Researcher: The target is a gamma-glutamylcyclotransferase family protein from Oceanospirillales, possibly just one domain of it, and the binder is a 63-residue minibinder.

Target sequence: MLYFAYGSNMSLPRLLARLPEVNYLGPAELQGYQLRFHKKGTDGSAKGDALYTGNKQDRVYGVLYELSPQLKSRLDGIEDAGVGYETVPVTVLDKFGRKCRACTYVALQIDCSLQPYDWYMTHVLYGAQAAGLPQQYIKRIRQYAAVPDPNDLRTAREQRLYRQSDLDRFVFMKTGTMAERHCL

Starting binder: QSSYLTPEEQAAEAEEYREIAREMLAKDPGRKRIRRVLDALNAGEDAYDVLYGFDDDDDDDDD

Co-folded model of the target and the binder:
């Protein structure tokens, strides 16, 4: 089955740390949705969401994976499906412009007062760059306000997936507010 | 949830955190929280409560 990832799972190293033997198919786009960082995380941070808007000019970029039913079931456990996220069917455009039926995760619990941790945004940016997503899309993600994780053991572990040269490209110590509204 | 990890994956995660904690203590031996985490991991205790329990009141992975 096809799985559309638009958050930290766009990073193949991150997904392989959780799901060995995934089949990476490349970039895709989901029309009628906007990327938000407003899903309530259990670690006190915001995680990514694909917010349905129905606006044909809106889109979320991401990557496609092919998963076995067993790997999908394991991913549902990792994503806490039915509690934090729900699995929904979507139609995406692959890198050849072909319509593909896939599943994705959308937020069930939203908290617009939360901000993503820097290490979470590093996974998102790494995956987006590795997939060759549009540069203006990556620029908007890089400008998104993120905060340091108060648990520096967790930060260190999350960052060990990457070489220092990769971390240097994505480290942004911006604490300032970017202009995009996250909740209405 | 650690319930999605195999026993081998749980052991690897614990060893990774021990390595990180040792590196942090080598740089700053006065880190009392990091020492407690390392001691709990070395004792085979459920380090989740030590690693994550102060950060999130919603955390219920205590099994």
């Amino acid at each position: 089955m096809l799985y559309f990832a638009y958050g930290s799972n766009m990073s193949l190293p991150r997904l392989l740390a959780r799901l060995p033997e995934v089949n990476y198919l490349g970039p895709a786009e989901l029309q009628g949705y906007q990327l938000r960082f407003h899903k309530k995380g259990t670690d006190g941070s915001a995680k990514g969401d694909a917010l349905y808007t129905g606006n044909k000019q809106d889109r979320v970029y991401g990557v496609l994976y092919e998963l076995s039913p067993q790997l999908k079931s394991r991913l549902d456990g990792i994503e806490d499906a039915g509690v934090g996220y729900e699995t929904v069917p979507v139609t995406v455009l692959d890198k050849f412009g072909r319509k593909c039926r896939a599943c994705t995760y959308v937020a069930l619990q939203i908290d617009c007062s939360l901000q993503p941790y820097d290490w979470y945004m590093t996974h998102v940016l790494y995956g987006a760059q590795a997939a060759g997503l549009p540069q203006q899309y990556i620029k908007r993600i890089r400008q998104y306000a993120a905060v340091p994780d108060p648990n520096d053991l967790r930060t260190a572990r999350e960052q060990r997936l990457y070489r220092q040269s990769d971390l240097d490209r994505f480290v942004f110590m911006k604490t300032g507010t970017m202009a995009e509204r996250h909740c209405l | 949830q650690s319930s999605y990890l195999t026993p081998e994956e749980q052991a690897a995660e614990a060893e990774e955190y021990r390595e990180i904690a040792r590196e942090m203590l080598a740089k700053d031996p006065g880190r009392k929280r990091i020492r407690r985490v390392l001691d709990a991991l070395n004792a085979g205790e459920d380090a989740y409560d030590v690693l994550y329990g102060f950060d999130d009141d919603d955390d219920d992975d205590d099994d």

What is the site like?

Modeller: One helical stretch of the target carries Arg74, Gly77 and Ile78. Another carries Asp152, Leu153, Arg154, Ala156, Arg157 and Arg160, with Asn151 in the adjoining loop. The site is rich in positive charge, with some hydrophobic surface in between. All structures and effects on binding here come from computation, and none is measured.

Researcher: What does Tyr4Phe + Glu23Gly + Asp55Met do to the binder?

Modeller: Tyr4, in the opening loop, rests on target Ile78 and makes a backbone hydrogen bond with Arg74. Glu23 in helix 1 forms a salt bridge with target Arg160, and Asp55 in helix 3 grazes Asn151 and Arg154. Predicted affinity decreases sharply, and no reliable pose emerges. Removing two acids near arginines may contribute, as may putting flexible glycine in a helix.

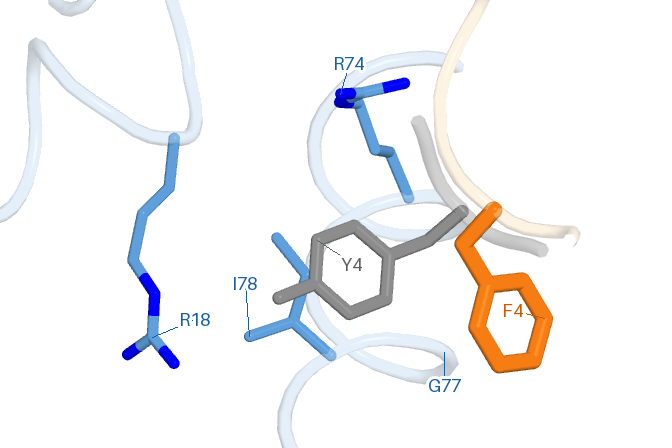
Tyr4Phe is overlaid on the earlier pose near target Arg74, Gly77 and Ile78, with the old side chain gray, the new one orange and target residues blue. Dashes in these pictures mark polar contacts in a single prediction; the text counts only contacts that most of the models share.

Researcher: And Arg31Tyr by itself?

Modeller: Arg31, in the loop after helix 1, forms a salt bridge with target Asp152. The replacement is predicted to diminish binding. Tyrosine still hydrogen-bonds to Asp152, but a neutral hydroxyl is probably a poorer partner for that acid than a positive charge. The starting sequence remains the working design.

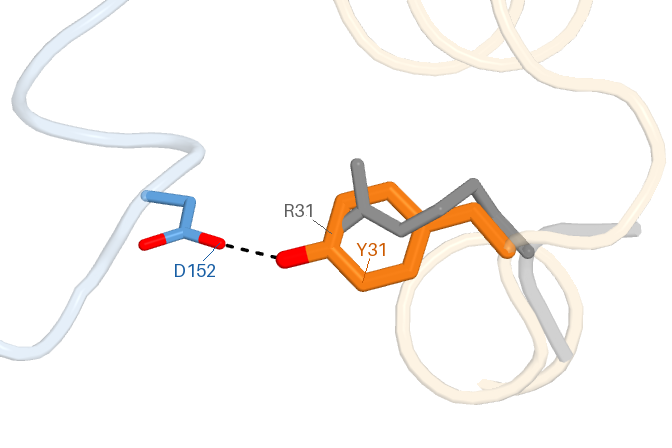
Arg31Tyr is shown beside target Asp152.

Researcher: How does Gln1Tyr + Glu23Lys + Phe54Asn fare?

Modeller: Gln1 has no lasting contact, Glu23 pairs with target Arg160, and Phe54 in helix 3 brushes Asn151. The modelled interaction gets much weaker, with no dependable placement of the binder. Lysine facing arginine could be repulsive, though the three effects cannot be separated.

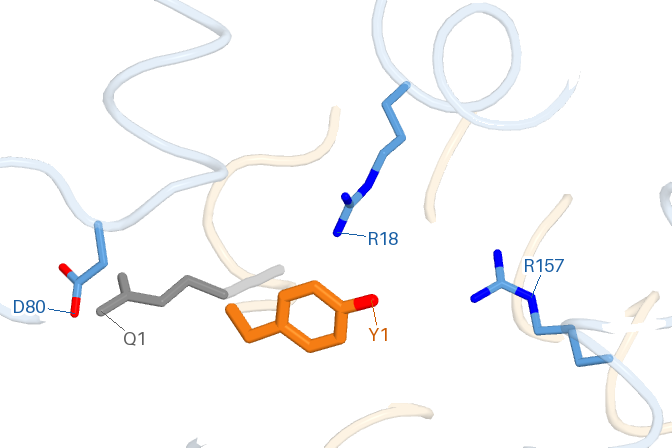
Gln1Tyr is laid onto the earlier pose with target Arg18, Asp80 and Arg157.

Researcher: What about Tyr4Pro + Met24Arg + Arg33Glu?

Modeller: Tyr4 contacts target Arg74 and Ile78, and Met24 in helix 1 lies against Asp152 and Leu153. Arg33 in helix 2 hydrogen-bonds to target Asn151 and pairs with Asp152. The combination is predicted to be very harmful, and the pose is uncertain. Plausibly, proline constrains the loop, arginine brings charge against a leucine, and glutamate repels Asp152.

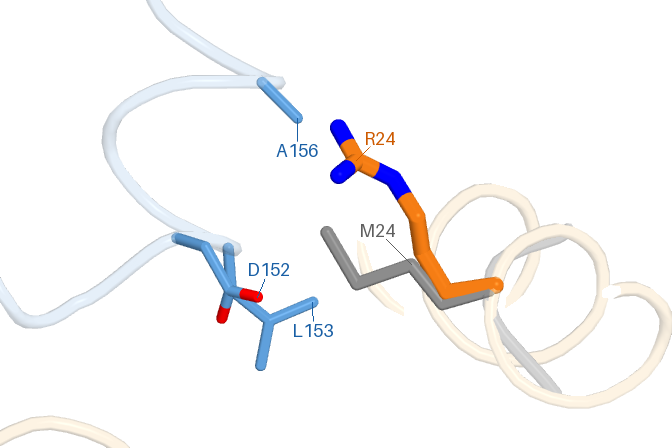
Met24Arg is superimposed on the earlier pose near target Asp152, Leu153 and Ala156.

Researcher: Take Glu9Arg + Glu13Asp + Tyr17Phe, all in helix 1.

Modeller: Glu9 forms a salt bridge with target Arg74 and Glu13 with Arg157, while Tyr17 leans on Leu153 and Arg157. Predicted affinity decreases, and there is no trustworthy pose to inspect. The charge reversal opposite Arg74 is one suspect, and the shorter reach of aspartate is another.

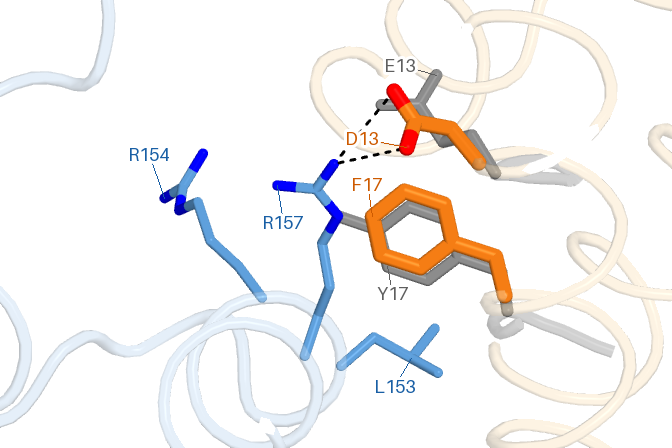
Tyr17Phe and Glu13Asp appear with target Leu153, Arg154 and Arg157.

Researcher: What happens with Leu5Met + Gly53Ala + Asp56Glu?

Modeller: Leu5 in the opening loop just reaches target Arg74, while Gly53 and Asp56 in helix 3 make no steady contact. The modelled interaction gets stronger, so this becomes the working design. None of the new residues touches the target consistently, so contacts do not explain the gain. Alanine and glutamate favor helices more than glycine and aspartate do, which might steady helix 3.

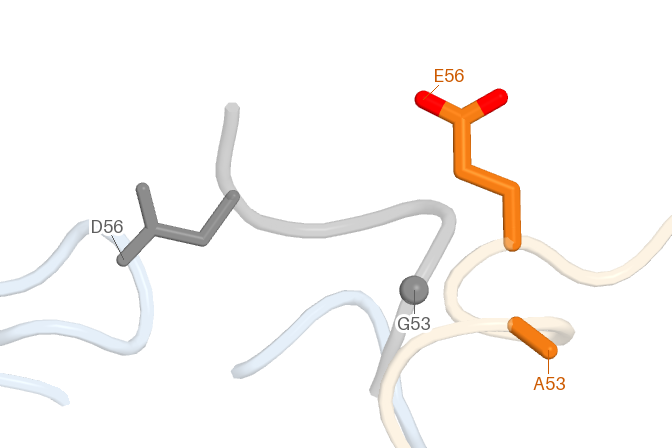
Asp56Glu and Gly53Ala are shown, with no target residue near enough to draw.

Researcher: On that background, what of Met24Phe + Leu51Glu + Phe54Tyr?

Modeller: Met24 lies against target Asp152 and Leu153. In helix 3, Leu51 now only skims target Asn151, and Phe54 has no stable contact. The set is predicted to diminish binding. Phe24 adds contact with target Ala156, and Glu51 gains a backbone hydrogen bond with Asn151 and a salt bridge with Arg154, while Tyr54 finds no partner. However, binder Asp55 loses its salt bridge to Arg154, and Glu23 its bridge to Arg160. The new pairing may simply displace an existing one.

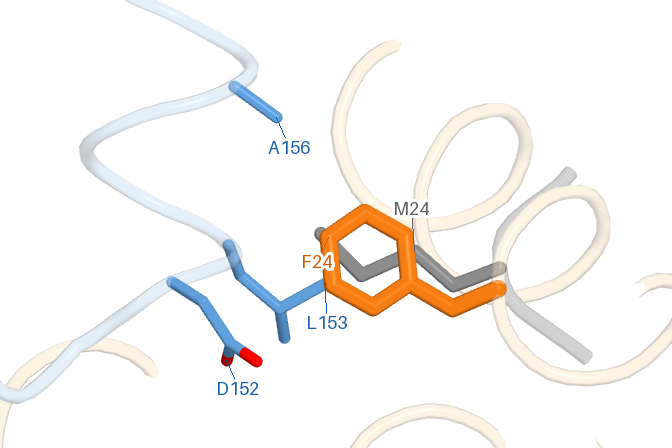
Met24Phe is drawn with target Asp152, Leu153 and Ala156.

Researcher: Does Gln1Asn change anything?

Modeller: Gln1 sits at the tip of the chain without a regular partner. Shortening it is predicted to be harmless, with no real gain either. Asparagine is equally unengaged, which probably explains that, and the working design keeps glutamine.

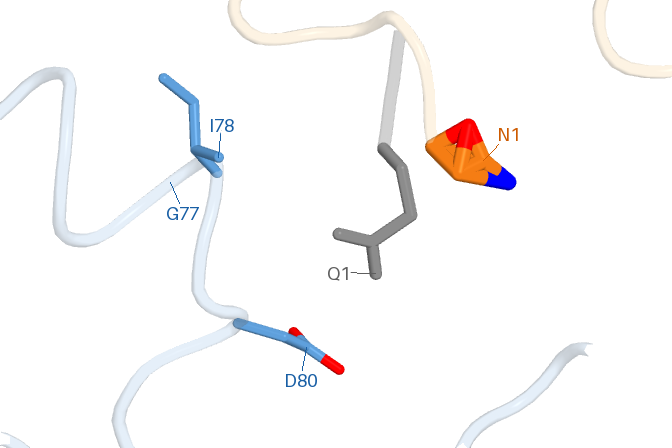
Gln1Asn is shown with target Gly77, Ile78 and Asp80.

Researcher: And Glu9Thr + Glu19Asp + Glu23Leu?

Modeller: These helix 1 glutamates all form salt bridges, Glu9 with target Arg74 and the other two with Arg160. Predicted affinity decreases. Thr9 and Leu23 make no lasting contact, and Asp19 hardly reaches Arg160. Together they suggest that these arginines are best met by side chains with both negative charge and length.

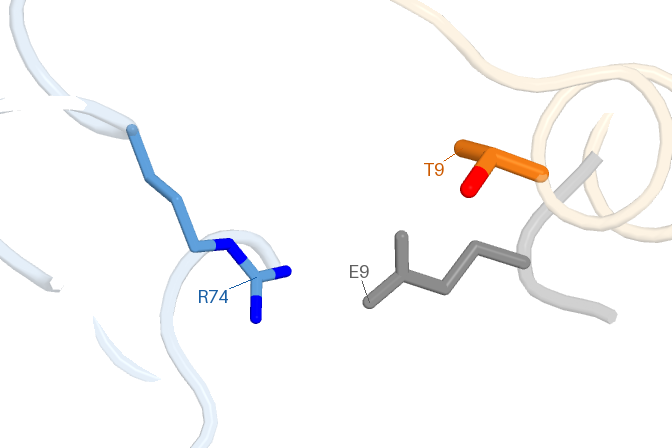
Glu9Thr is pictured with target Arg74.

Researcher: What does Tyr52Lys do?

Modeller: Tyr52 in helix 3 lies against target Arg154 in the starting complex but has no steady contact in the working design. The replacement is predicted to boost binding and is carried forward. Lysine has no steady contact either, so the effect looks indirect. Binder Phe54 now settles against target Asn151 and Leu153, although Tyr17 loses contact with Leu153 and Arg33 its salt bridge to Asp152. Helix 3 may sit more favorably.

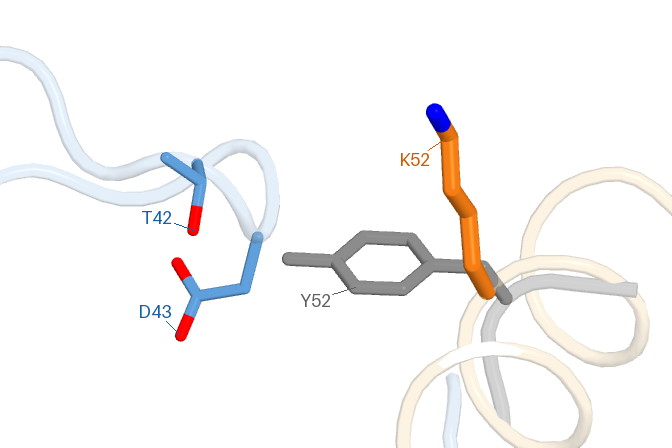
Tyr52Lys appears with target Thr42 and Asp43.

Researcher: How about Glu13Tyr + Ala21Leu + Arg31Tyr?

Modeller: Glu13 lies along target Arg157 and pairs with its charge, Ala21 in helix 1 lightly touches Leu153, and Arg31 pairs with Asp152. The modelled interaction gets far weaker, leaving no credible pose. Two salt-bridging residues are gone, and Arg31Tyr is already unfavorable alone, but the share of each replacement is unclear.

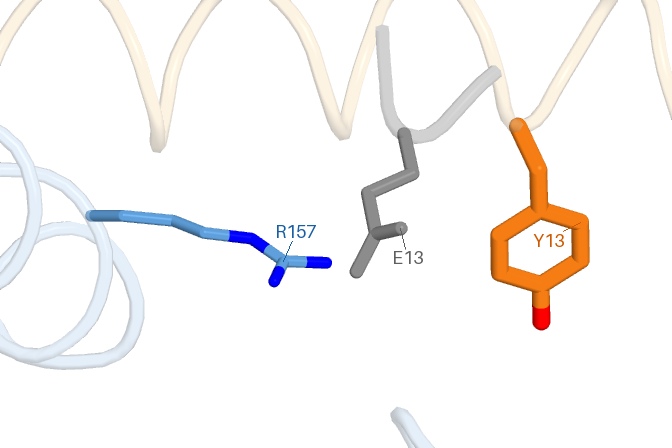
Glu13Tyr is overlaid on the earlier pose beside target Arg157.

Researcher: And the single replacement Ile20Val?

Modeller: Ile20 in helix 1 nestles against target Ala156, Arg157 and Arg160. Valine is predicted to be harmful. It keeps those neighbors and adds Leu153, while binder Tyr17 regains Leu153 and hydrogen-bonds to Arg157, so the contacts alone do not account for the loss. With one carbon fewer, valine may fill the space less snugly.

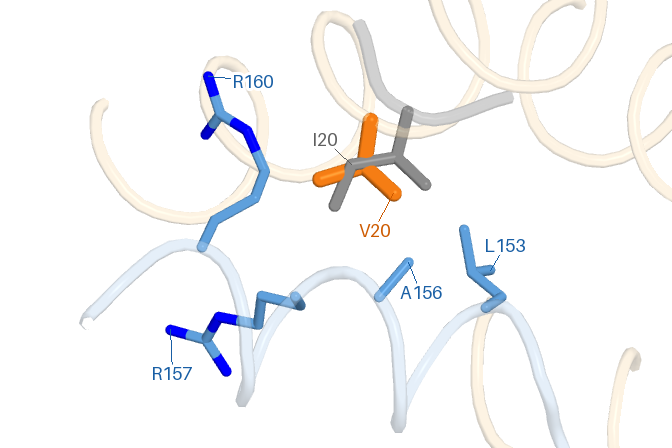
Ile20Val is shown among target Leu153, Ala156, Arg157 and Arg160.

Researcher: What comes of Arg22Glu + Met24Phe + Phe54Tyr?

Modeller: Arg22 in helix 1 has no steady partner. Met24 touches target Asp152 and Leu153, and Phe54 touches Asn151 and Leu153. Predicted affinity increases, and all three enter the working design. Phe24 extends to target Ala156, and Tyr54 keeps its packing while adding a hydrogen bond to Asp152. Binder Tyr17 returns to Leu153, and Glu16 gains a backbone hydrogen bond with Arg160. Glu22 makes no direct contact, though its charge may suit this positive site.

No single replacement can take the credit. The same two aromatics fare worse in the earlier design with Leu51Glu, which also lacks Lys52 and Glu22, so context seems to matter.

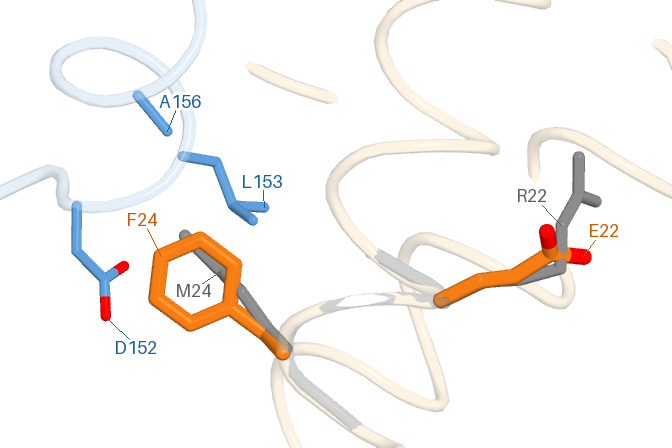
Met24Phe and Arg22Glu are drawn with target Asp152, Leu153 and Ala156.

Researcher: What about Met5Tyr + Ile20Asp + Asp55Thr?

Modeller: Met5 grazes target Arg74, and Ile20 fits among Leu153, Ala156, Arg157 and Arg160. Asp55 now lies against target Asn151, hydrogen-bonds to it and pairs with Arg154. The combination is predicted to diminish binding greatly, and the binder cannot be placed with confidence. Aspartate probably suits the hydrophobic contact at position 20 poorly despite the nearby arginines, and threonine cannot form a salt bridge.

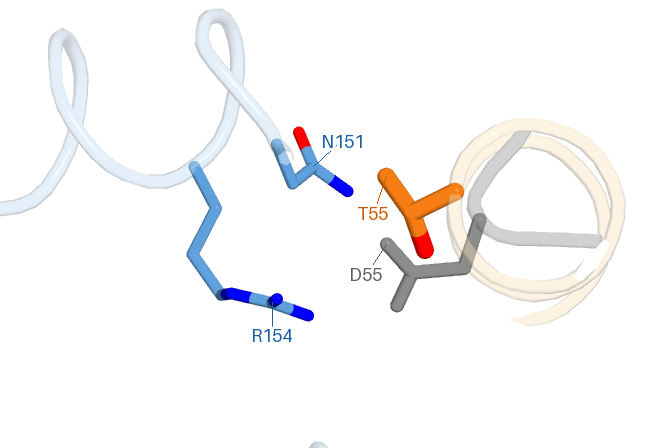
Asp55Thr is laid onto the earlier pose near target Asn151 and Arg154.

Researcher: How does Tyr4His + Tyr54Phe + Asp55Lys compare?

Modeller: Tyr4 meets target Arg74 and Ile78, Tyr54 packs against Asn151 and Leu153 and hydrogen-bonds to Asp152, and Asp55 engages Asn151 and Arg154. Predicted affinity decreases steeply. His4 rests on target Gly77 and Ile78 without the Arg74 hydrogen bond. Phe54 keeps its packing but has no hydroxyl for Asp152, and Lys55 only brushes target Asp43 and Tyr117. The combined loss of polar contacts is the likely cause.

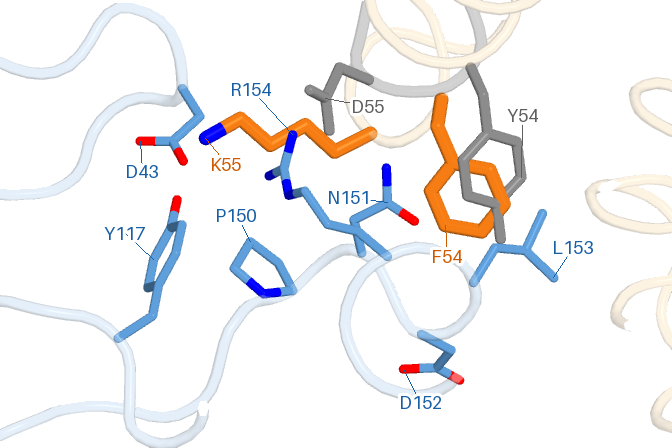
Tyr54Phe and Asp55Lys appear with target residues including Asp43, Tyr117, Asn151, Asp152 and Arg154.

Researcher: What does Leu51Glu do on its own?

Modeller: In the working design, Leu51 rests on target Leu153. The modelled interaction gets weaker. Glu51 trades that contact for a salt bridge with target Arg154. Meanwhile binder Ile34 loses Leu153, Asp55 loses its hydrogen bond to Asn151, and Glu16 its backbone bond with Arg160. In both designs containing Glu51, the new salt bridge appears to come at the expense of existing contacts.

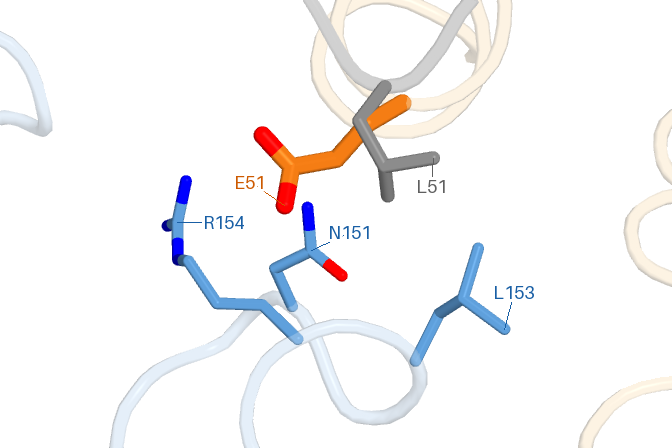
Leu51Glu is shown with target Asn151, Leu153 and Arg154.

Researcher: And Ala21Leu alone?

Modeller: Ala21 makes only glancing contact with target Leu153. Leucine is predicted to be severely harmful, and no convincing pose remains. The larger side chain may crowd the interface or the binder's own core. It could also explain much of the loss in the earlier design containing Leu21.

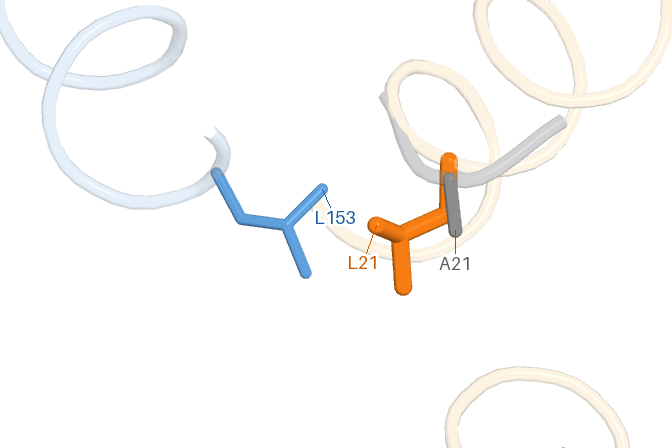
Ala21Leu is superimposed on the earlier pose beside target Leu153.

Researcher: What happens with Ile20Val + Phe24Tyr + Tyr54Trp?

Modeller: Ile20 touches target Leu153, Ala156, Arg157 and Arg160, and Phe24 covers Asp152, Leu153 and Ala156. Tyr54 lies against target Asn151 and Leu153 and hydrogen-bonds to Asp152. The modelled interaction gets much weaker. Val20 keeps its neighbors, but Tyr24 gives up Leu153 and Ala156 while hydrogen-bonding to Asp152, and Trp54 packs without its predecessor's hydrogen bond. Binder Ile34 and Leu51 also lose Leu153, so the hydrophobic cluster seems to loosen.

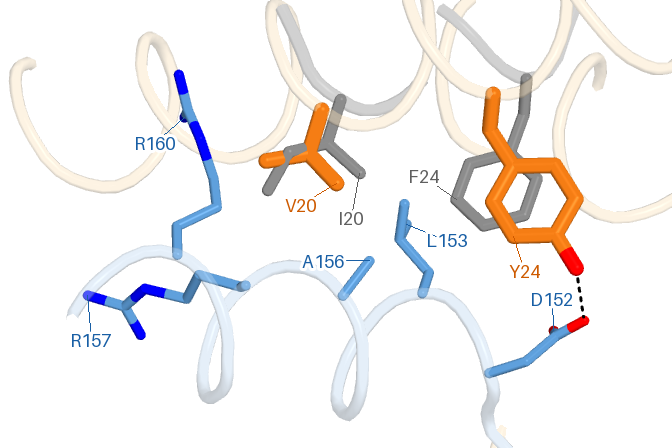
Ile20Val and Phe24Tyr are drawn with target Asp152, Leu153, Ala156, Arg157 and Arg160.

Researcher: Which design is best overall?

Modeller: The one carrying Leu5Met + Arg22Glu + Met24Phe + Tyr52Lys + Gly53Ala + Phe54Tyr + Asp56Glu. Its predicted affinity is far higher than the starting binder's, and its interface is modelled with confidence.

Final binder: QSSYMTPEEQAAEAEEYREIAEEFLAKDPGRKRIRRVLDALNAGEDAYDVLKAYDEDDDDDDD

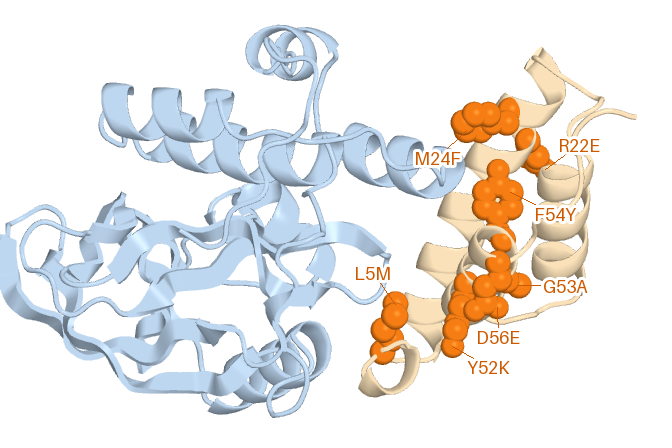
The whole final complex shows the target in pale blue and the binder in pale orange, with side chains that differ from the start as orange spheres.

Researcher: So what does this target want from a binder?

Modeller: The predictions favor a hydrophobic cluster around target Leu153, made of binder Tyr17, Ile20, Phe24, Ile34, Val37, Leu51 and Tyr54. Fit matters, with isoleucine preferred to valine at position 20, alanine to leucine at 21, and leucine to glutamate at 51.

Around that cluster, they favor matched charges: binder Glu9 for target Arg74, Glu13 and Glu16 for Arg157, Glu19 for Arg160, and Asp55 for Arg154. Target Asp152 is met by binder Arg31 and the Tyr54 hydroxyl, while binder Tyr4 covers target Ile78. In helix 3, Lys52, Ala53 and Glu56 accompany predicted gains without steady target contact.

The predictions argue against removing, shortening or reversing the interface acids, though that evidence comes from combined replacements. They also discourage neutralizing position 31, adding bulk at 21, and giving up packing around target Leu153 for an extra polar contact.